The starting design was a 65-residue, three-helix minibinder directed at adenylate kinase from the Parcubacteria group.

Target sequence: MEMGTQRLKPKKSSVVLFVGPPLVGKDEMVKHLSDVMTRDDVKGTVRHVSLESVLRWSPDPLVEKCLGEHLPVPQEVVTAIMAGEINMSIGSGVYLTAINGYPRTLEQAENLIAMLQEHKILYPVCVHMAGTYDLLTKRLQKHLSSKKNAVAVFDEVMSRWDEYRVACETMIPYLRKRTRFVEVNPEPPEERKQKPISVFAEMWALMGHHVTELSYSA

Starting design: MDEDEFYFLFNIFLVILLIIYQRNAEDEDEEEVKKKVEKAAKEGYELIEKGKFKEVIELIKKLER

Backbone model:
Amino acid sequence: MEMGTQRLKPKKSSVVLFVGPPLVGKDEMVKHLSDVMTRDDVKGTVRHVSLESVLRWSPDPLVEKCLGEHLPVPQEVVTAIMAGEINMSIGSGVYLTAINGYPRTLEQAENLIAMLQEHKILYPVCVHMAGTYDLLTKRLQKHLSSKKNAVAVFDEVMSRWDEYRVACETMIPYLRKRTRFVEVNPEPPEERKQKPISVFAEMWALMGHHVTELSYSA
Amino acid sequence: MDEDEFYFLFNIFLVILLIIYQRNAEDEDEEEVKKKVEKAAKEGYELIEKGKFKEVIELIKKLER
């Protein structure tokens, strides 16, 4: 029996998670990643599954009510909607599913990892964009200057920051052990600034690989 | 290119390399994939530092063949 050669080996959809506080630059990083992966003959369709977009366009009356009243959407509703979107993206066979803004809690992360395991994705890539409170406050002023409802926006941003603080002690350590975890510092402190090549070497070593082809500049 | 822009672009490139590694390591010789990725990381570092972004794209395409 003869079937198409390389077409008989369907590739799994890969998954990358983007986690971090508000205003850290997750949307920009996903946009650049998607542009590279889909530009001119670089293979693949990147499906951006953003919690913000998914909720904004959700037909669910409860979600519409919560958003209209500036109230948080219940966690179980968020989980169900995101699970559906992520399952659909993976099941469609896209090259990469890029999940942005979810998970945000330990429970959501546990549910996501279990779901990915059912798709036989045991170690998705997780990009933790580690932002500080100082970075948040610096960017928040600029962010608010363009908003009609600045008070509501401020409250939402600070609520997401508080959630991130909790995640740093719960969800982030969990993901570090369950994913191919990469930490990106969008504005490293002077005392922590590292050359980009040394960041790669550290990441590679944490994944258990010896990095013999890389060197630090003298 | 300023240092912050370089840092950001190289991190994006590293994420792409991790995705390629994830996709290929189970289907191919893992040691061969590791060597290709390590070589690409070194080459990509130099290309990004010099602003040769078209060459970075070509490097990524080569890895995906």
């Amino acid at each position: 029996m003869e079937m198409g050669t390389q077409r008989l080996k369907p590739k799994k959809s890969s998954v990358v998670l983007f986690v971090g506080p508000p205003l850290v630059g997750k949307d920009e990083m996903v946009k650049h990643l998607s542009d590279v992966m889909t530009r001119d003959d670089v293979k693949g369709t990147v499906r951006h599954v953003s919690l913000e977009s998914v909720l904004r366009w959700s037909p669910d009356p409860l979600v519409e009510k919560c958003l209209g009243e500036h109230l948080p959407v219940p966690q179980e509703v968020v989980t169900a909607i995101m699970a559906g979107e992520i399952n659909m993206s993976i099941g469609s066979g896209v090259y990469l599913t890029a999940i942005n803004g979810y998970p945000r809690t330990l429970e959501q992360a546990e549910n996501l990892i279990a779901m990915l395991q059912e798709h036989k994705i045991l170690y998705p890539v997780c990009v933790h964009m580690a932002g500080t409170y100082d970075l948040l406050t610096k960017r928040l002023q600029k962010h608010l200057s363009s908003k009609k409802n600045a008070v509501a926006v401020f409250d939402e941003v600070m609520s997401r920051w508080d959630e991130y603080r909790v995640a740093c002690e719960t969800m982030i350590p969990y993901l570090r052990k369950r994913t191919r975890f990469v930490e990106v510092n969008p504005e490293p402190p002077e005392e922590r600034k590292q050359k980009p090549i040394s960041v790669f070497a550290e990441m590679w070593a944490l994944m258990g690989h010896h990095v013999t082809e890389l060197s630090y500049s003298a | 290119m300023d240092e912050d822009e370089f840092y950001f672009l190289f991190n994006i490139f590293l994420v792409i390399l991790l995705i390629i590694y994830q996709r290929n390591a189970e289907d191919e010789d893992e040691e061969e994939v590791k060597k290709k990725v390590e070589k690409a990381a070194k080459e990509g570092y130099e290309l990004i530092e010099k602003g040769k972004f078209k060459e970075v794209i070509e490097l990524i395409k080569k890895l995906e063949r």

The binder's first helix supplied most of the interface. Its F8, I12, V15, I16 and I19 lay against a target helix bearing M29, H32, L33, V36 and M37, while its R23 reached target S14 and Y95. The second helix rested on target P196, F200 and W204, and the third sat near target V36. All structures, and all verdicts on whether a mutation helped, harmed or maintained binding, came from computation rather than experiment.

## Design 1: I12E

Binder I12, in the first helix, packed against target M29 and H32. With glutamate there, the modelled interaction got weaker, and the mutation was dropped. No reliable binding pose emerged, probably because a charged group is costly to bury against a largely nonpolar surface.

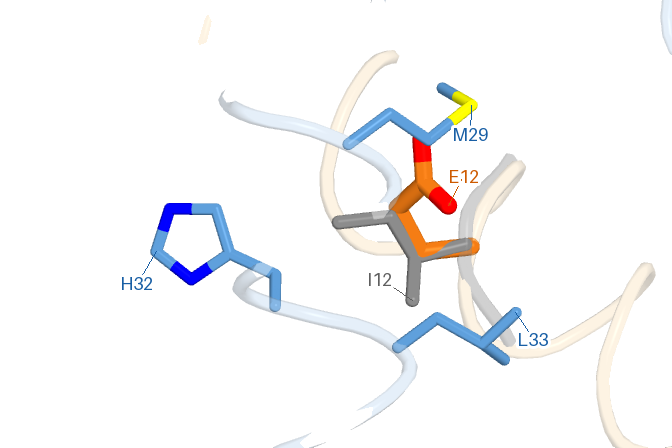
I12E laid onto the earlier design's pose, with the old side chain in gray, the new one in orange and target M29, H32 and L33 in blue. In every panel, a dashed line is a polar contact in that particular model; only those that persist from model to model count as bonds in the text.

## Design 2: L14I

Binder L14, also in the first helix, touched target M203. The predicted effect of isoleucine was positive, making this design the incumbent. I14 packed against target F200 instead, and binder I19 gained contact with target V16. Moving the side chain's branch point may have improved the fit while keeping it hydrophobic.

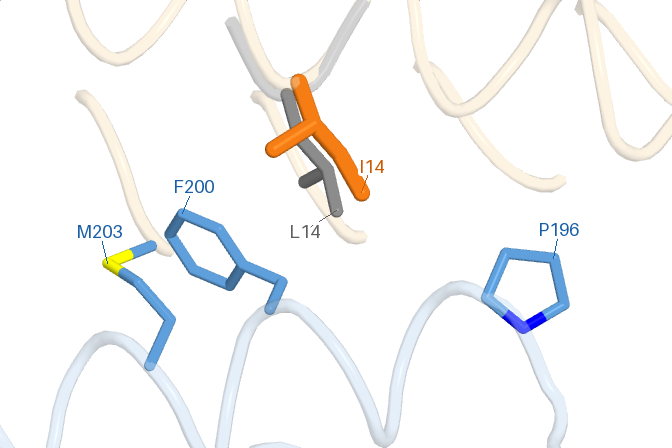
L14I with target P196, F200 and M203.

## Design 3: I12V

In the incumbent, binder I12 lay against target M29, H32 and L33. Shortening it to valine strengthened the modelled interaction, and the mutation was kept. V12 held the same partners, while binder Q22 gained a hydrogen bond to the backbone of target Y123 and packing against V125. Unlike glutamate, valine preserved the nonpolar contact, and its smaller size perhaps let the helix settle better.

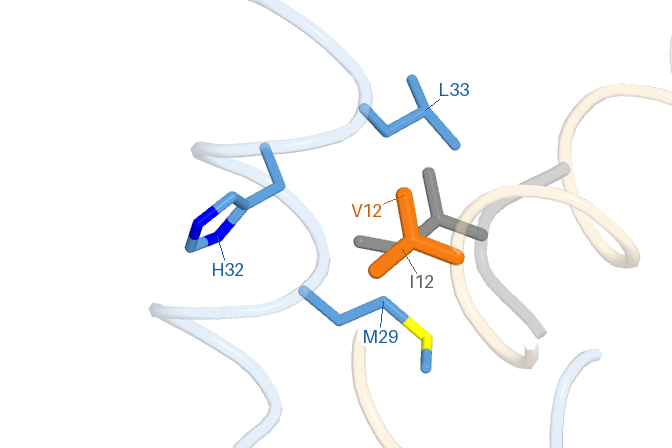
I12V with target M29, H32 and L33.

## Design 4: I16A and Q22G

Two first-helix residues changed together. Binder I16 had packed against target L33, V36 and M37, and Q22 had touched target V125 and R180 while hydrogen-bonding to the Y123 backbone.

The pair had a positive predicted effect, and both were carried forward. A16 retained only M37, and G22 merely grazed R180, but new contacts formed between binder I19 and target V125, binder I20 and target M37, and binder I57 and target V36. Removing bulk may have let neighboring residues approach the target, though neither mutation can be credited alone.

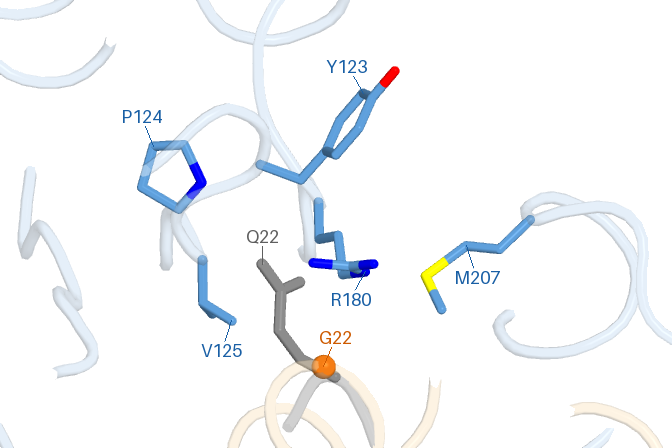
Q22G with target Y123, P124, V125, R180 and M207.

## Design 5: R23E

Binder R23, late in the first helix, packed against target S14 and Y95, hydrogen-bonding to the former and to the backbone of the latter. Reversing its charge made the modelled interaction much weaker, so arginine stayed.

E23 still touched and hydrogen-bonded to both residues, but the bond to the Y95 backbone disappeared, as did binder I20's contact with target M37. Arginine can donate hydrogen bonds to backbone carbonyls and glutamate cannot, which may explain the loss.

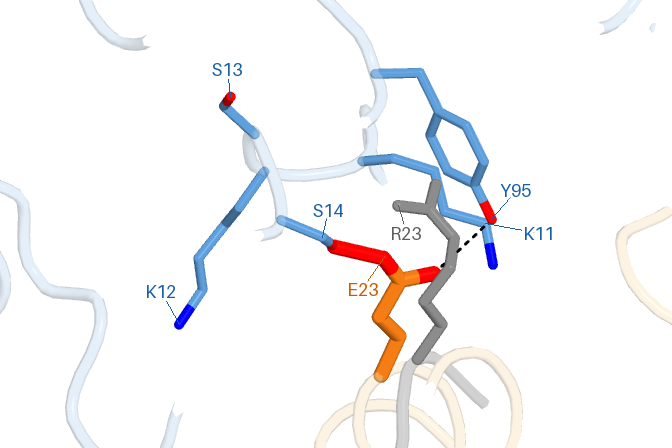
R23E with target K11, K12, S13, S14 and Y95.

## Design 6: A16F

Binder A16 touched only target M37. Phenylalanine in its place had a strongly negative predicted effect and was rejected. The design could not be placed on the target with confidence, suggesting that the ring was too large for the available space.

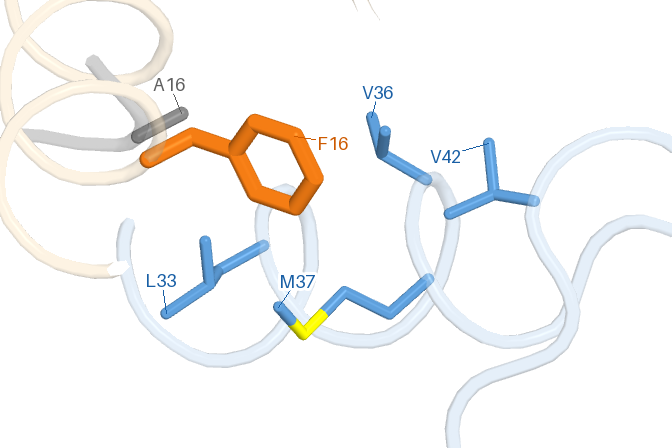
A16F with target L33, V36, M37 and V42.

## Design 7: E64M

Binder E64, in the tail after the third helix, formed a salt bridge with target R39 and both packed against and hydrogen-bonded to Y95. The modelled interaction grew stronger with methionine, and this design became the incumbent.

M64 lay across target M37, T38, R39 and Y95. Elsewhere, binder K42 replaced F10 and A41 against target F200, and binder Y45 reached target V199. Broader packing by a flexible nonpolar side chain apparently outweighed the lost polar bonds, which may have been worth little near solvent.

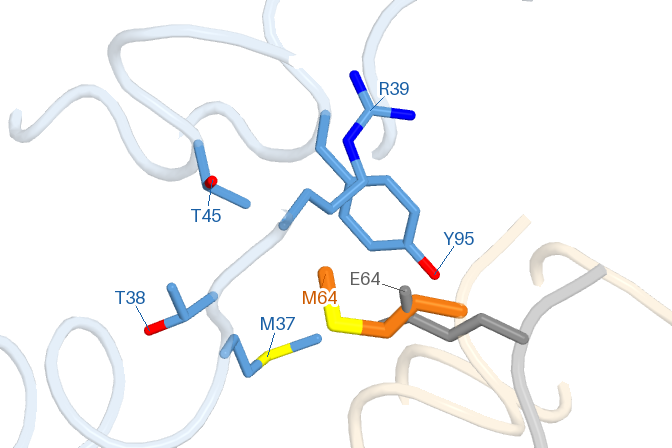
E64M with target M37, T38, R39, T45 and Y95.

## Design 8: K34R

Binder K34, in the second helix, rested on target W204. Arginine left the modelled interaction essentially unchanged, and the incumbent stood. R34 kept that contact, although binder Y7 lost touch with target R192. Either long, positive side chain seemed able to lie against the tryptophan ring.

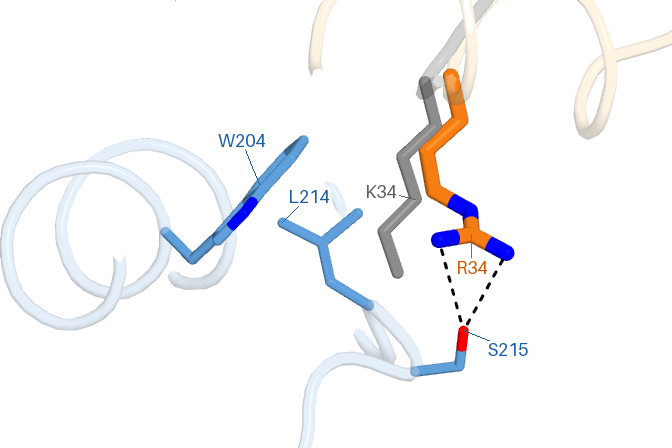
K34R with target W204, L214 and S215.

## Design 9: F6M and V37A

Binder F6, in the first helix, had no consistent target contact, and V37, in the second, only brushed target M203. Together the mutations had a negative predicted effect, and neither was kept.

Neither new residue held a steady contact, and binder Y7 lost target R192. The contacts explain little here. Packing within the binder may have suffered, but the two mutations' effects could not be separated.

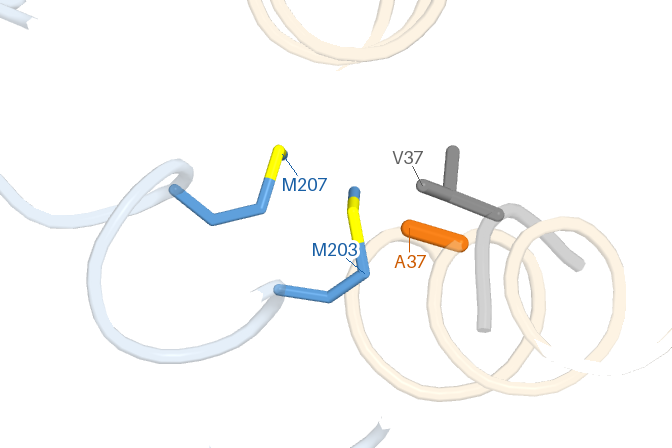
V37A with target M203 and M207.

## Design 10: E3K

Binder E3, at the start of the first helix, packed against target K193. Swapping in lysine weakened the modelled interaction, so E3 remained. K3 left K193 and only skimmed target E190. A negative charge likely suited the neighboring lysine better, and is also generally favorable at a helix's amino end.

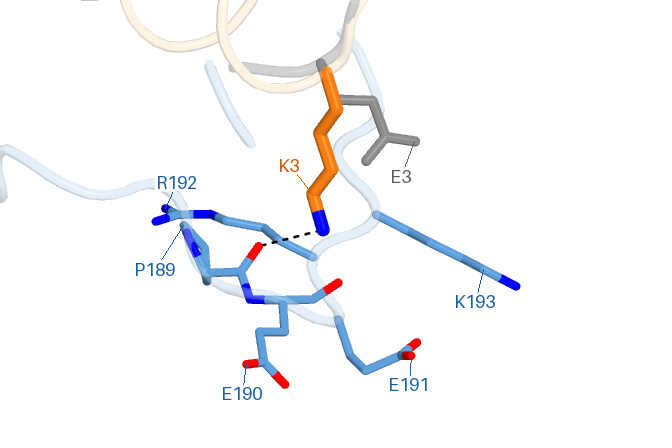
E3K with target P189, E190, E191, R192 and K193.

## Design 11: R23W

In this incumbent, binder R23 hydrogen-bonded to target K11, S14 and the backbones of K12 and Y95. It also packed against K11 and Y95, despite the nearby positive charges of target K11 and R39. For tryptophan, the predicted effect was sharply negative, and the mutation was discarded.

W23 packed against target K12, S13 and S14 without those hydrogen bonds, and the binder shifted. As with glutamate, losing arginine's bonding to the target backbone was the likely cost.

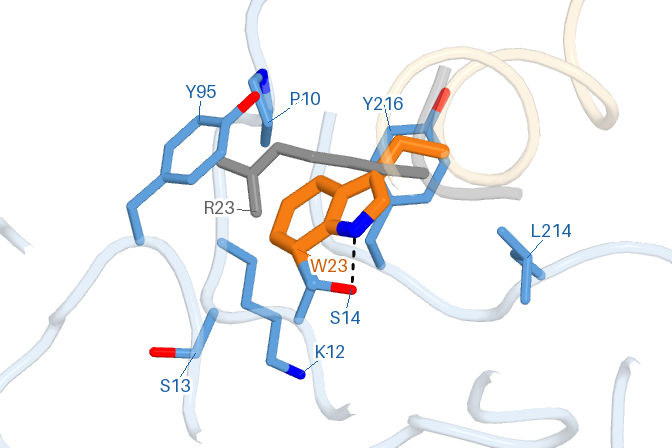
R23W with target P10, K12, S13, S14, Y95, L214 and Y216.

## Design 12: I57A

Binder I57, in the third helix, lightly touched target D35, V36 and T38. The predicted effect of alanine was about neutral, and it was not adopted.

A57 barely reached V36, and the pose moved. Gains, including a salt bridge from binder D27 to target K9, came with losses, including binder K42's contact with target F200. These may have canceled out, with I57 itself contributing little.

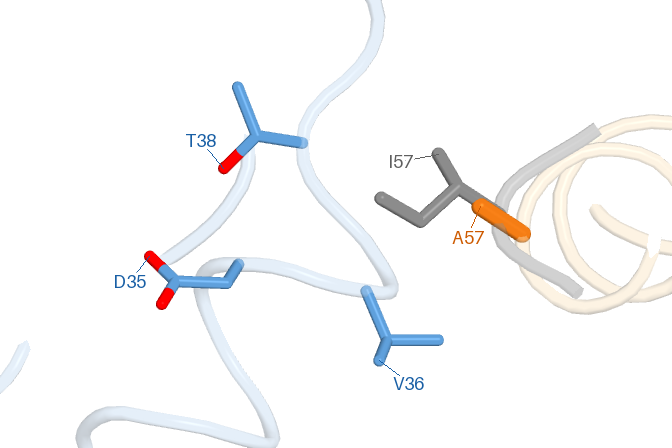
I57A with target D35, V36 and T38.

## Design 13: A16K

Binder A16, beside target M37, was next changed to lysine. The modelled interaction became far weaker, and alanine was retained. No dependable pose was found. Like phenylalanine, lysine was probably too big, and it also brought a charge to a hydrophobic patch.

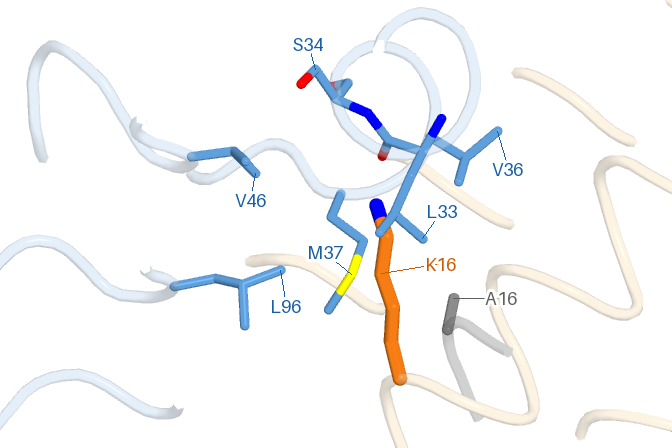
A16K laid onto the earlier design's pose, with target L33, S34, V36, M37, V46 and L96.

## Design 14: I60W

Binder I60, in the third helix, packed against target V36 and M37. Tryptophan produced a large negative predicted effect and was not kept. The binding pose became uncertain, plausibly because the double ring could not fit between the binder and the target helix.

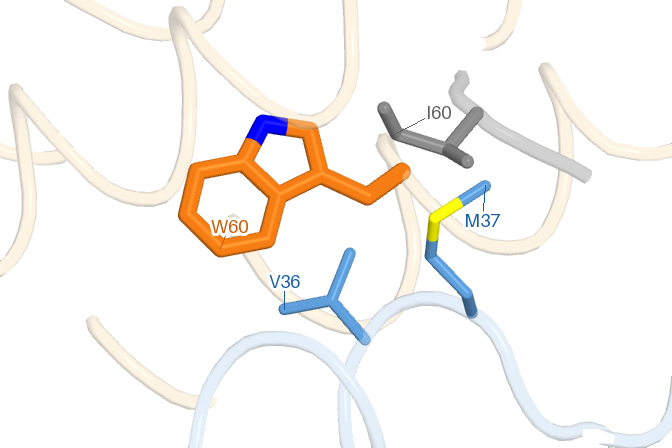
I60W with target V36 and M37.

## Design 15: I19F

Binder I19, in the first helix, sat among target V16, L33, M37, L96 and V125. Phenylalanine weakened the modelled interaction greatly, leaving the incumbent in place.

F19 reached target S14 and Y95 but gave up V16 and L33. Binder E3, V12 and A16 also lost contacts with target K193, L33 and M37, respectively. The ring probably overfilled the pocket and disturbed packing along the helix.

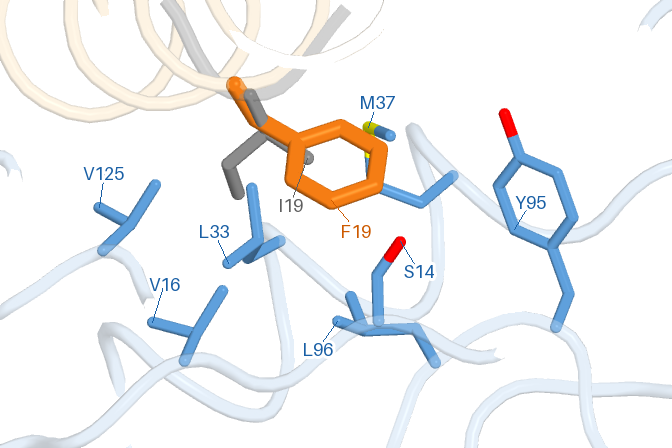
I19F with target S14, V16, L33, M37, Y95, L96 and V125.

## The final design and what the target favored

Design 7 was the best overall, carrying I12V, L14I, I16A, Q22G and E64M. Its interface was modelled with confidence, and its predicted binding was far stronger than the starting design's.

Final design: MDEDEFYFLFNVFIVALLIIYGRNAEDEDEEEVKKKVEKAAKEGYELIEKGKFKEVIELIKKLMR

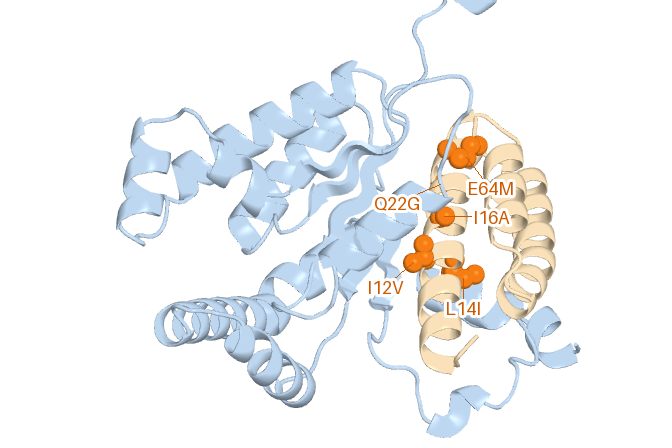
The final complex, with the target in pale blue, the binder in pale orange and side chains that differ from the start as orange spheres.

The predictions favored a first helix with compact hydrophobic side chains: valine at binder position 12 against target M29, H32 and L33, isoleucine at 14, finally beside target L206, and isoleucine at 19 in the pocket around target L96 and V125. Alanine at 16 and glycine at 22 were favored as a pair. Binder F8, V15 and L18 also lined the interface but went untested.

Around this core, the models preferred arginine at binder position 23 for hydrogen bonds to the target backbone, glutamate at 3 near target K193, and isoleucine at 60 and methionine at 64 against target M37. Positions 34 and 57 tolerated the substitutions tried. The predictions argued against charges at 12 and 16, aromatic bulk at 16, 19, 23 and 60, and charge reversals at 3 and 23.